# Designing a minibinder against UreF

The target is the urease accessory protein UreF from Eubacteriales: MTNKNQLFYLMQIAGGTFPSGGFSQSWGLETYVSCGKVADEQSFVEFAETYLESTLALCEGPIMCRAYELSRDWDSERIKELEELSCAVKVTKESRESSVRMGKAFMRIMADITEDEKLPQVKKLCGPEGITYPVIYGLVCGRVGLDMENAMESFVFSTVNALVQSAVKLIPLGNKQAQKILLELYPTMEKTVRKGLETPVSEISNFCPGIDIASIAHESLPTRLYMS

The starting binder is a helical miniprotein of 87 residues: EESLLDKLFKIDRTPNLADQIKILKEILRKSGGSDNDIVLEILDRYERYRREHPKNSDPFDEEIINFFKEARDLVEDFLEDVLREFE

Here is the predicted structure of the unmutated complex.
């Protein structure tokens, strides 16, 4: 894939209008806003950096990168095993269901529009339960021939951009302030990309009790804007 | 005193897993209780897993995946109980 076509593709799949359902997810943010722990730019940036450096860098990112690698020669047995691991390391029911919901949406669209011969096999490999988002994101990027580092950058950007847009809806942040925050997060996003690229499957971890308890508490919030 | 979310969020921000586990173990030992003992055992097993399986083991071994599934369910149940007590 040419560098120019690669950029168009990345902007398409990582863009905020891509119908993966990411706009409905808050990754624990709504709970933290509801209890007053995230209320302004500074507290939001602290939350976002924590998510970037923990769950995204050590769990979701590495899973996406390892799925990318397995998609090149389509190691179907290892793909199934990686999906089982991806589910196993997601502590809360809400986080698992959210990841599968986004993964199903992404797979449905991308299998159709790429016309790839392998992607349709995912339903058979993973069964009716579906596939988690980081796994299918990595599989698609590898099948279409995107550069792995660029794919990982797009994965991190799409997640952080969605989180920033959720913040605009949940706390008093302006759209200009949101763009400034996104730019401010670039150095942390670059660290997250590097960590995801280098972390082997054996070192994948999701030890985030604060984010996990926020996810559990989210289901019982009296008013909710987000599914998760 | 700090809220539960503040204490747990500080653990999330701790830069390495070994220190994260150490801090959580200290919190659990100070508070006491039988449910804390279950989580402490899980953390001990996870630390042993990290020492004995990190680089050269097959990370997709069925025993390892089943451990993660068991551990996640027990930790989720524990966090639900903690949330109910400190809301």
């Amino acid at each position: 894939m040419t560098n120019k076509n690669q950029l168009f593709y990345l902007m398409q799949i990582a863009g905020g209008t891509f119908p993966s359902g990411g706009f409905s997810q808050s990754w624990g943010l709504e709970t933290y806003v509801s209890c007053g722990k995230v209320a302004d730019e500074q507290s939001f940036v602290e939350f976002a950096e924590t998510y970037l450096e923990s769950t995204l860098a050590l769990c979701e990112g590495p899973i996406m990168c390892r799925a990318y690698e397995l998609s090149r020669d389509w190691d179907s047995e290892r793909i199934k095993e990686l999906e089982e691991l991806s589910c196993a390391v997601k502590v809360t029911k809400e986080s698992r269901e959210s990841s599968v919901r986004m993964g199903k949406a992404f797979m449905r669209i991308m299998a159709d529009i790429t016309e790839d011969e392998k992607l349709p096999q995912v339903k058979k490999l993973c069964g009716p339960e579906g596939i988690t988002y980081p796994v299918i994101y990595g599989l698609v990027c590898g099948r279409v021939g995107l550069d792995m580092e660029n794919a990982m950058e797009s994965f991190v950007f799409s997640t952080v951009n969605a989180l920033v847009q959720s913040a605009v809806k949940l706390i008093p942040l302006g759209n200009k302030q949101a763009q400034k925050i996104l730019l401010e997060l670039y150095p942390t996003m670059e660290k997250t990309v590097r960590k995801g690229l280098e972390t082997p499957v054996s070192e994948i971890s999701n030890f985030c009790p604060g984010i996990d308890i926020a996810s559990i508490a989210h289901e019982s919030l009296p008013t909710r804007l987000y599914m998760s | 005193e700090e809220s539960l979310l503040d204490k747990l969020f500080k653990i999330d921000r701790t830069p390495n897993l070994a220190d994260q586990i150490k801090i959580l173990k200290e919190i659990l030992r100070k508070s006491g209780g039988s449910d804390n003992d279950i989580v402490l055992e899980i953390l001990d097993r996870y630390e042993r897993y990290r020492r004995e399986h990190p680089k050269n083991s097959d990370p997709f071994d069925e025993e390892i995946i089943n451990f993660f599934k068991e551990a996640r369910d027990l930790v989720e149940d524990f966090l639900e109980d903690v949330l109910r007590e400190f809301e």

The site combines helices and loops of the target. One stretch, from Val201 to Ala217, includes a loop bearing Phe207 and a helix bearing Pro209, Ile213 and Ile216. Another runs from Arg78 to Arg96, and Tyr32, Lys37 and Glu46 lie across from the binder's first helix.

All structures and outcomes here come from computer prediction, and none has been confirmed by experiment. Each step makes two swaps in the parent sequence, meaning the best design so far, and compares the variant with it.

## Step 1: Histidine in place of Phe9, asparagine in place of Asp58

This variant brings no predicted gain or loss, so the parent stays. In binder helix 1, His9 lies against the target's Tyr32, as phenylalanine does, and adds a hydrogen bond to it. In a binder loop, neutral Asn58 gives up the salt bridge to the target's Arg78. The effects may cancel, or both may be small.

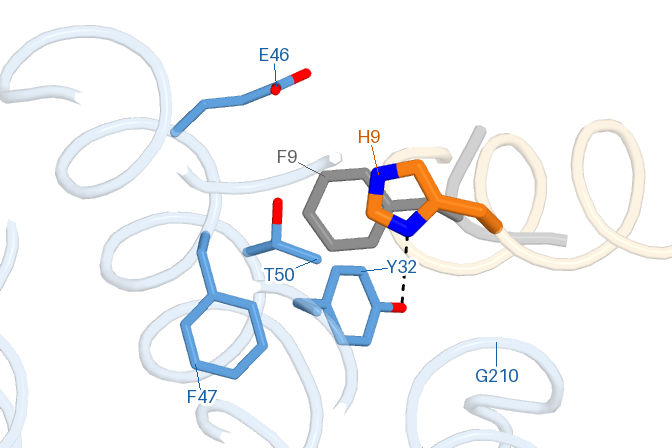
Histidine in place of Phe9 near the target's Tyr32 and Glu46, with the old side chain gray, the new one orange and target residues blue. Each close-up shows one of several predicted models, with close polar atoms joined by dashes; a bond that most other predictions lack is treated as absent in the text.

## Step 2: Alanine in place of Leu24, methionine in place of Arg72

The binder with these swaps is predicted to fall far short of the parent and is dropped. It has no reliable docked position, so only the old contacts can guide us. Leu24, in helix 2, rests on the target's Phe207, which alanine may be too short to reach. Arg72, in helix 4, hydrogen-bonds to the backbone of the target's Cys87, something a methionine side chain cannot replicate. Either loss could matter.

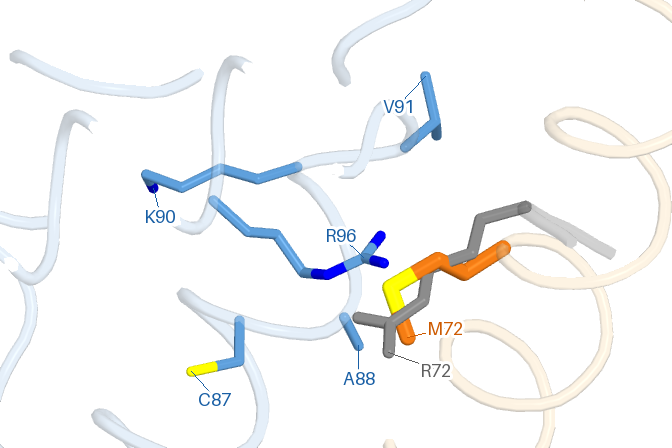
Methionine in place of Arg72, with the target's Cys87, Ala88 and Arg96.

## Step 3: Aspartate in place of Arg13, arginine in place of Leu24

After these swaps, predicted affinity is far lower, and the variant is discarded. Its placement on the target is uncertain. The parent's Arg13, in helix 1, forms a salt bridge with the target's Glu46, which aspartate would repel. Arg24 would bring a charge into the nonpolar cluster around the target's Phe207. Both are plausible causes.

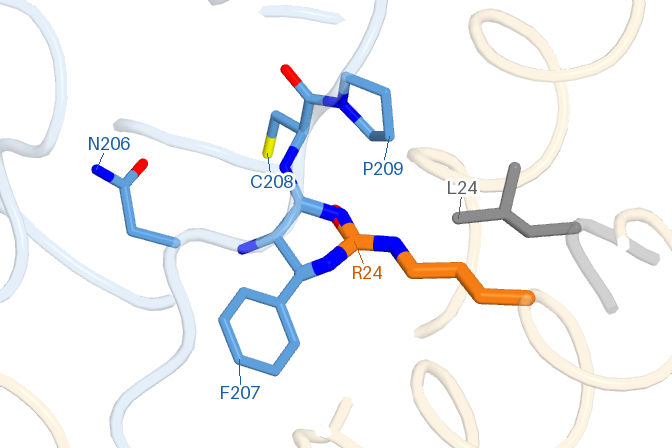
Arginine in place of Leu24, with the target's Phe207 and Pro209.

## Step 4: Methionine in place of Leu5, glutamate in place of Leu83

Binding is expected to decrease sharply, and the parent is retained. No convincing complex emerges. Both leucines, from helices 1 and 4, touch the target's Ile213, and Leu83 also covers its Ile216 and Ala217. Methionine remains nonpolar, whereas a carboxylate is costly to bury, so Glu83 is the likelier culprit, though it is not tested alone.

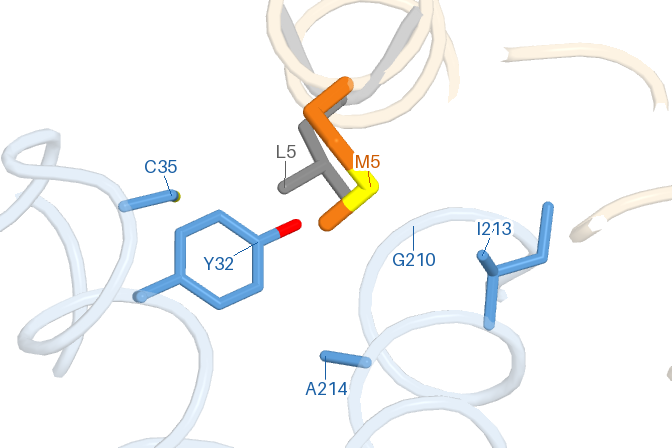
Methionine in place of Leu5, with the target's Tyr32 and Ile213.

## Step 5: Threonine in place of Ile11, tryptophan in place of Tyr46

This variant is the weaker binder in the prediction and is set aside. In helix 1, Ile11 touches the target's Phe207 and Pro209, while the smaller, more polar threonine keeps only Pro209. In helix 3, Tyr46 only grazes the target, while tryptophan reaches its Phe207. The binder's Leu83 also slips off the target's Ile213. The new aromatic contact is evidently not enough to improve the pair.

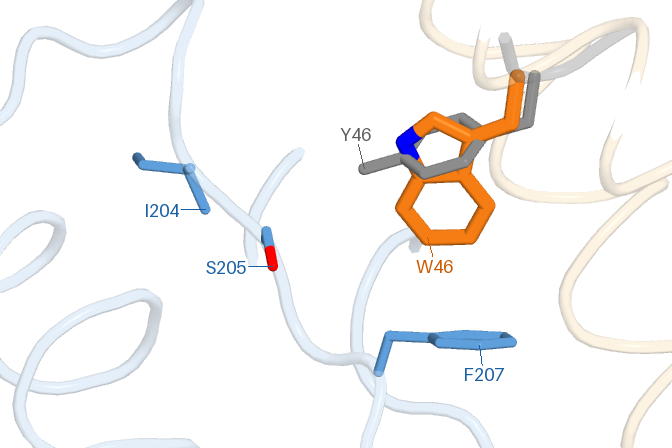
Tryptophan in place of Tyr46, with the target's Ile204, Ser205 and Phe207.

## Step 6: Phenylalanine in place of Leu8, aspartate in place of Glu80

The prediction shows neither gain nor loss, and the parent stands. Phe8, in helix 1, keeps leucine's contact with the target's Pro209 and extends to its Ile213. Asp80, in helix 4, is shorter than glutamate and nearly loses touch with the target's Ile216. Both positions seem to allow some change in size.

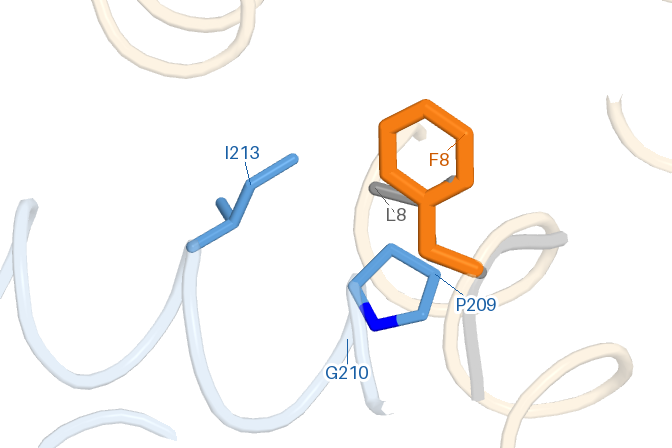
Phenylalanine in place of Leu8, with the target's Pro209 and Ile213.

## Step 7: Glutamine in place of Leu17, threonine in place of Ile65

This binder is predicted to outbind the parent, and both swaps carry forward. In helix 2, Gln17 trades leucine's packing on the target's Phe207 for a hydrogen bond to its Ser205. In helix 4, Ile65 makes only glancing contacts, whereas threonine settles against the target's Glu84. Polar side chains may suit these polar neighbors better, but the credit cannot be divided.

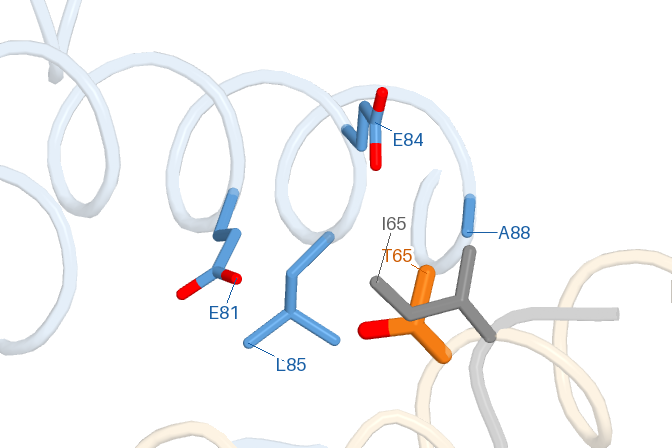
Threonine in place of Ile65, with the target's Glu81, Glu84 and Leu85.

## Step 8: Leucine in place of Ile64, asparagine in place of Phe68

Predicted affinity is far lower after this pair, which is rejected. The variant finds no dependable binding arrangement. Both positions lie in helix 4, where Ile64 has no consistent target contact but Phe68 covers the target's Leu85, Ala88 and Val89. Small, polar asparagine would cover that nonpolar patch poorly, making it the more probable cause.

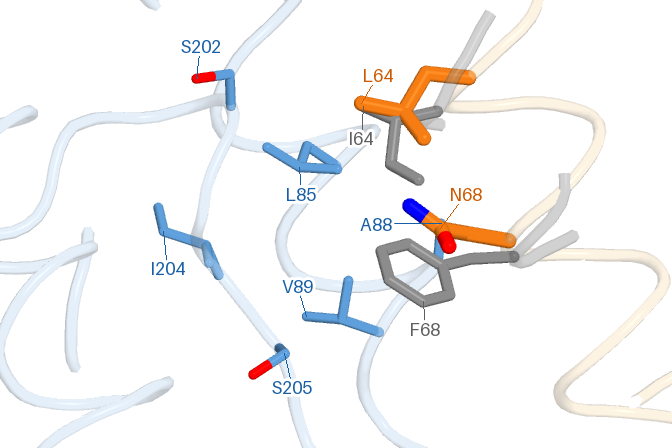
Asparagine in place of Phe68 and leucine in place of Ile64, with the target's Leu85, Ala88 and Val89.

## Step 9: Lysine in place of Arg13, asparagine in place of Tyr46

Binding is expected to drop steeply, so the parent remains. The docking is unresolved, and the old contacts do not readily explain why. The binder's Tyr46 hardly meets the target, and Lys13 retains the charge that pairs with the target's Glu46. Arginine's reach and hydrogen-bonding geometry may matter, or tyrosine may support the binder's own fold.

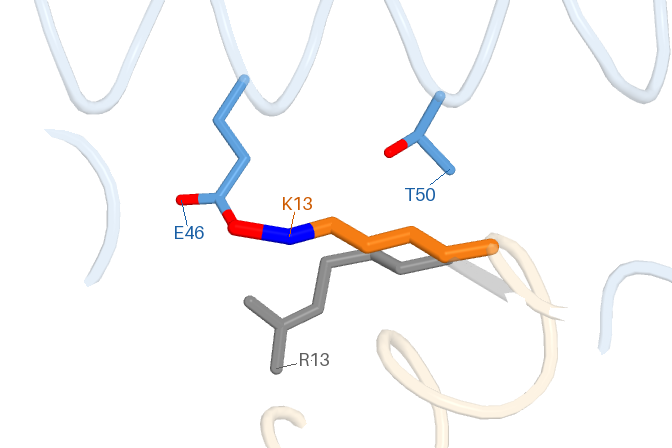
Lysine in place of Arg13, with the target's Glu46 and Thr50.

## Step 10: Threonine in place of Ile11, proline in place of Arg72

This variant is modelled as by far the weaker binder and is dropped. It has no trustworthy placement. The binder's Ile11 now touches only the target's Pro209, and threonine here still allowed docking in step 5, so suspicion falls on proline. It would remove Arg72's hydrogen bond to the target's Cys87 and, lacking a backbone NH, could distort helix 4.

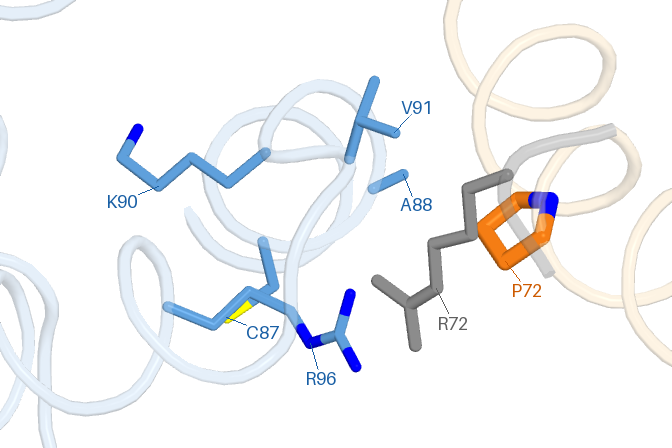
Proline in place of Arg72, with the variant laid onto the earlier design's pose near the target's Cys87 and Arg96.

## Step 11: Histidine in place of Phe9, arginine in place of His53

This variant is a keeper, predicted to bind better, and becomes the parent. His9 hydrogen-bonds to the target's Tyr32 and retains contact with its Lys37 and Gly210, though not Ile213. In a binder loop, Arg53 just brushes the target's Ser202, where histidine has no steady contact. Nearby, the binder's Arg50 gains a hydrogen bond to that serine's backbone. His9 brought no net gain in step 1, which hints at Arg53 without isolating it.

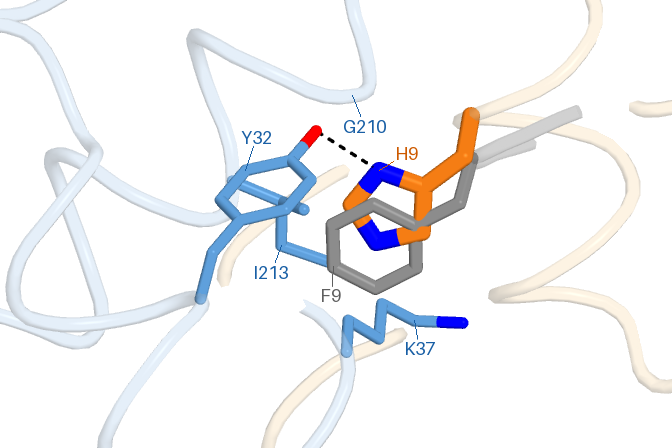
Histidine in place of Phe9, with the target's Tyr32, Lys37, Gly210 and Ile213.

## Step 12: Valine in place of Ile11, leucine in place of Phe60

This binder is predicted to underperform the parent and is not kept. Val11 holds the target's Pro209 and adds its Phe207. In a binder loop, Phe60 nestles among the target's Leu70, Arg78, Glu81, Leu82 and Val201, and leucine exchanges Leu70 for Leu85. The binder's Arg50 also loses its backbone hydrogen bond. Smaller side chains may fit less snugly, but these mixed changes give no clear cause.

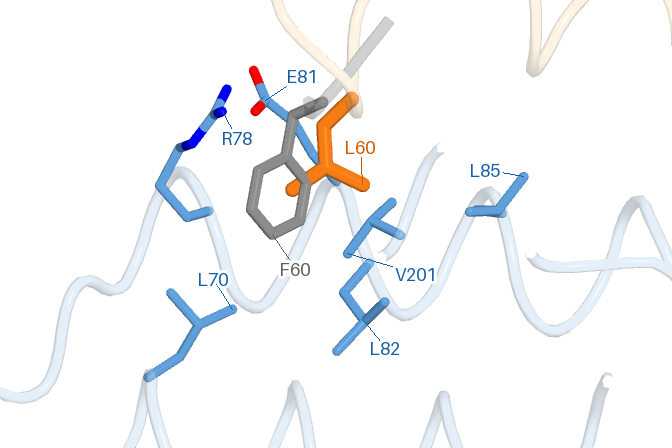
Leucine in place of Phe60, with the target's Leu70, Leu82, Leu85 and Val201.

## Step 13: Phenylalanine in place of Asp12, histidine in place of Thr65

With these swaps, computed affinity is far lower, and the parent stays. The variant cannot be placed with confidence. Asp12, in helix 1, hydrogen-bonds to the backbone of the target's Gly210 and Ile211, near the start of a helix, where free NH groups welcome a carboxylate. Phenylalanine cannot supply these bonds and adds bulk. That probably matters most, although His65 could also crowd the target's Glu84 and Leu85.

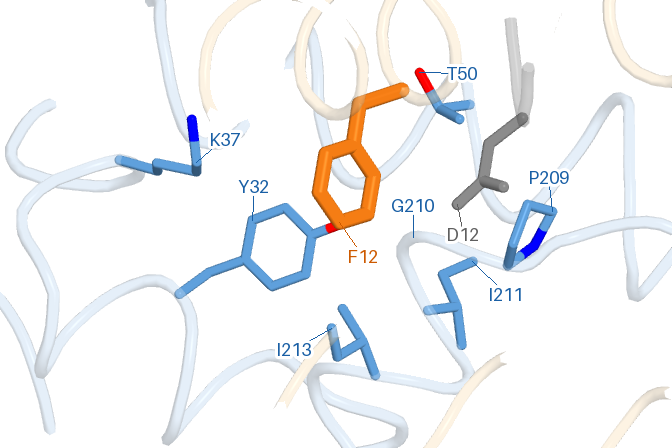
Phenylalanine in place of Asp12, with the variant laid onto the earlier design's pose near the target's Gly210 and Ile211.

## Step 14: Leucine in place of His9, phenylalanine in place of Leu79

Binding is expected to decrease, and neither swap is adopted. Leu9 loses the hydrogen bond to the target's Tyr32 and the contact with its Lys37. Phe79, in helix 4, meets the same target residues as leucine: Pro209, Asp212, Ile213 and Ile216. The binder's Arg50 loses a salt bridge to the target's Glu203. Position 9 may prefer a ring, or the extra bulk at 79 may fit poorly.

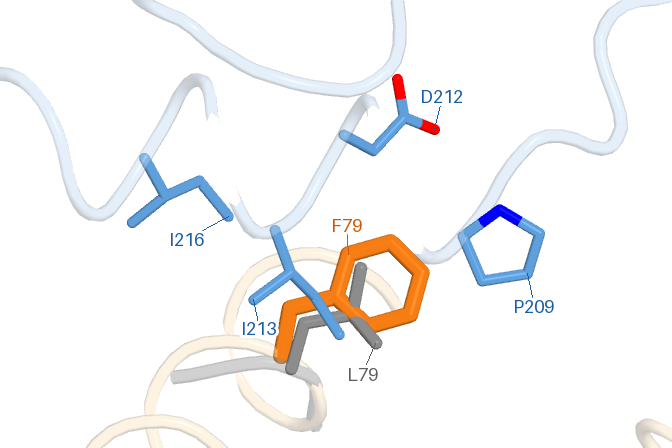
Phenylalanine in place of Leu79, with the target's Pro209, Asp212, Ile213 and Ile216.

## Step 15: Aspartate in place of Glu76, tyrosine in place of Val82

This variant is the weaker predicted binder and is discarded. In helix 4, Glu76 lies against the target's Thr92 and Ile216 and hydrogen-bonds to its Lys93 backbone. Aspartate has the same charge but makes no lasting contact, probably because it is too short. Tyr82 largely loses valine's contact with the target's Ile213, and contacts along binder helix 1 shift too.

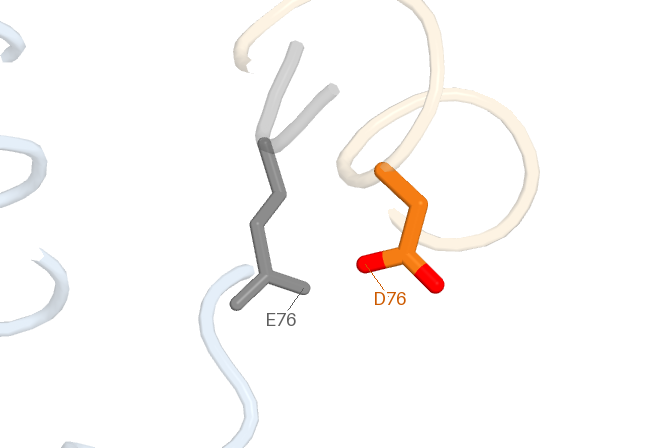
Aspartate in place of Glu76, with the old binder laid onto the new pose and no target residue close enough to draw.

## Step 16: Isoleucine in place of Phe60, phenylalanine in place of Lys69

No gain or loss is predicted, so the parent is unchanged. Ile60 gives up the target's Leu70 and Arg78 but adds its Leu85. In helix 4, Lys69 scarcely reaches the target, while phenylalanine lies against its Glu84, Cys87 and Ala88. This added packing may offset a loss at position 60, or isoleucine may simply be adequate there.

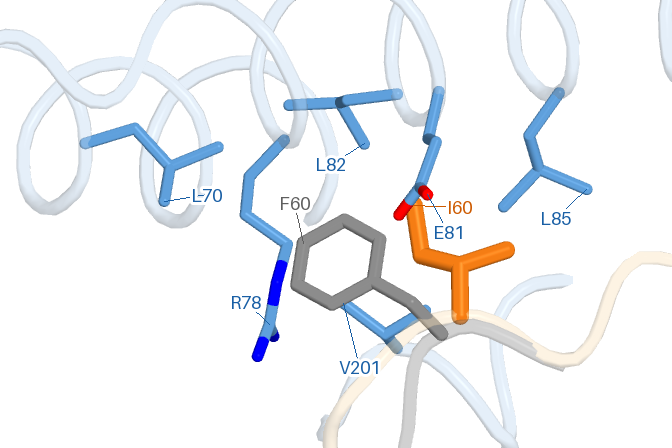
Isoleucine in place of Phe60, with the target's Leu70, Leu82, Leu85 and Val201.

## Step 17: Phenylalanine in place of His9, lysine in place of Gln20

This binder is predicted to outbind the parent, and both swaps are kept. Phe9 gives up the hydrogen bond to the target's Tyr32 but regains its Ile213, so that bond appears dispensable. In helix 2, Lys20 both touches the target's Phe207 and hydrogen-bonds to its backbone, just as glutamine does. A charged donor may strengthen that bond, but neither swap is tested alone.

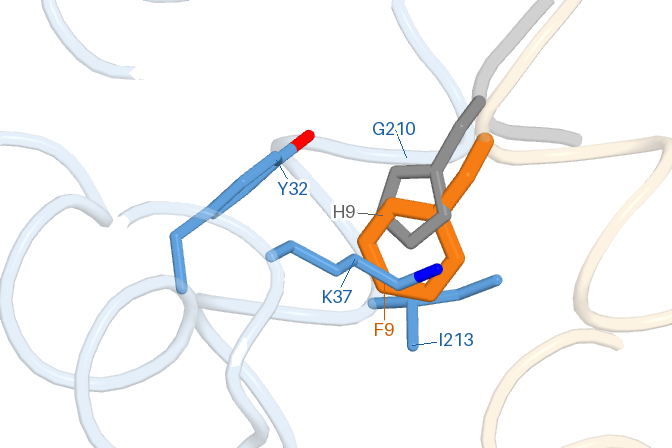
Phenylalanine in place of His9, with the target's Tyr32, Lys37, Gly210 and Ile213.

## The resulting design

The best design is the variant from step 17: EESLLDKLFKIDRTPNQADKIKILKEILRKSGGSDNDIVLEILDRYERYRRERPKNSDPFDEEITNFFKEARDLVEDFLEDVLREFE

It differs from the start by Gln17, Lys20, Arg53 and Thr65, with position 9 back to phenylalanine. It is predicted to bind far better than the starting binder, and its interface is modelled with confidence.

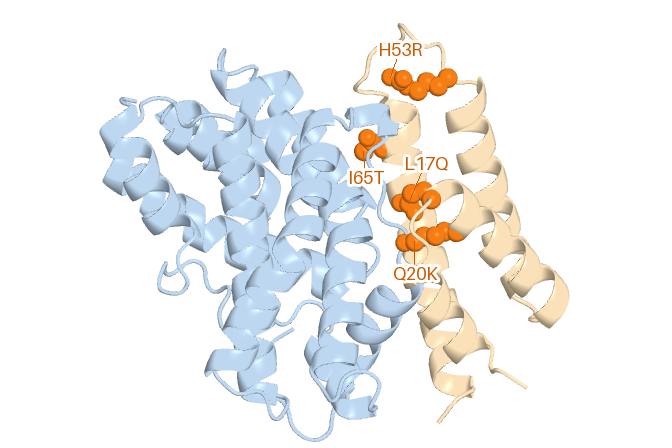
The whole final complex, with the target pale blue, the binder pale orange and side chains that differ from the start as orange spheres.

## What this target wants from a binder

Because the swaps come in pairs, the preferences at single positions are inferences. The predictions favor nonpolar cover over the target's nonpolar patches. The binder's Leu5, Leu8, Phe9, Leu79 and Leu83 cover the target's surface from Pro209 to Ala217, and its Ile21, Leu24 and Leu43 gather around the target's Phe207. The binder's Phe68 covers the target's Leu85, Ala88 and Val89, while position 60 takes a large nonpolar side chain beside the target's Leu82 and Val201.

They also favor polar groups of the right length. The binder's Asp12, Lys20, Arg72 and Glu76 all hydrogen-bond to the target's backbone, and its Arg13 pairs with the target's Glu46. Around these, the improved designs carry Gln17, Arg53 and Thr65, facing the target's Ser205, Ser202 and Glu84 respectively.

The predictions argue against charged or small polar residues at binder positions 24, 68 and 83, a bulky ring at 12, proline within helix 4, and shorter or oppositely charged replacements for Arg13 and Glu76. Keeping a charge or adding a contact does not by itself secure better predicted binding.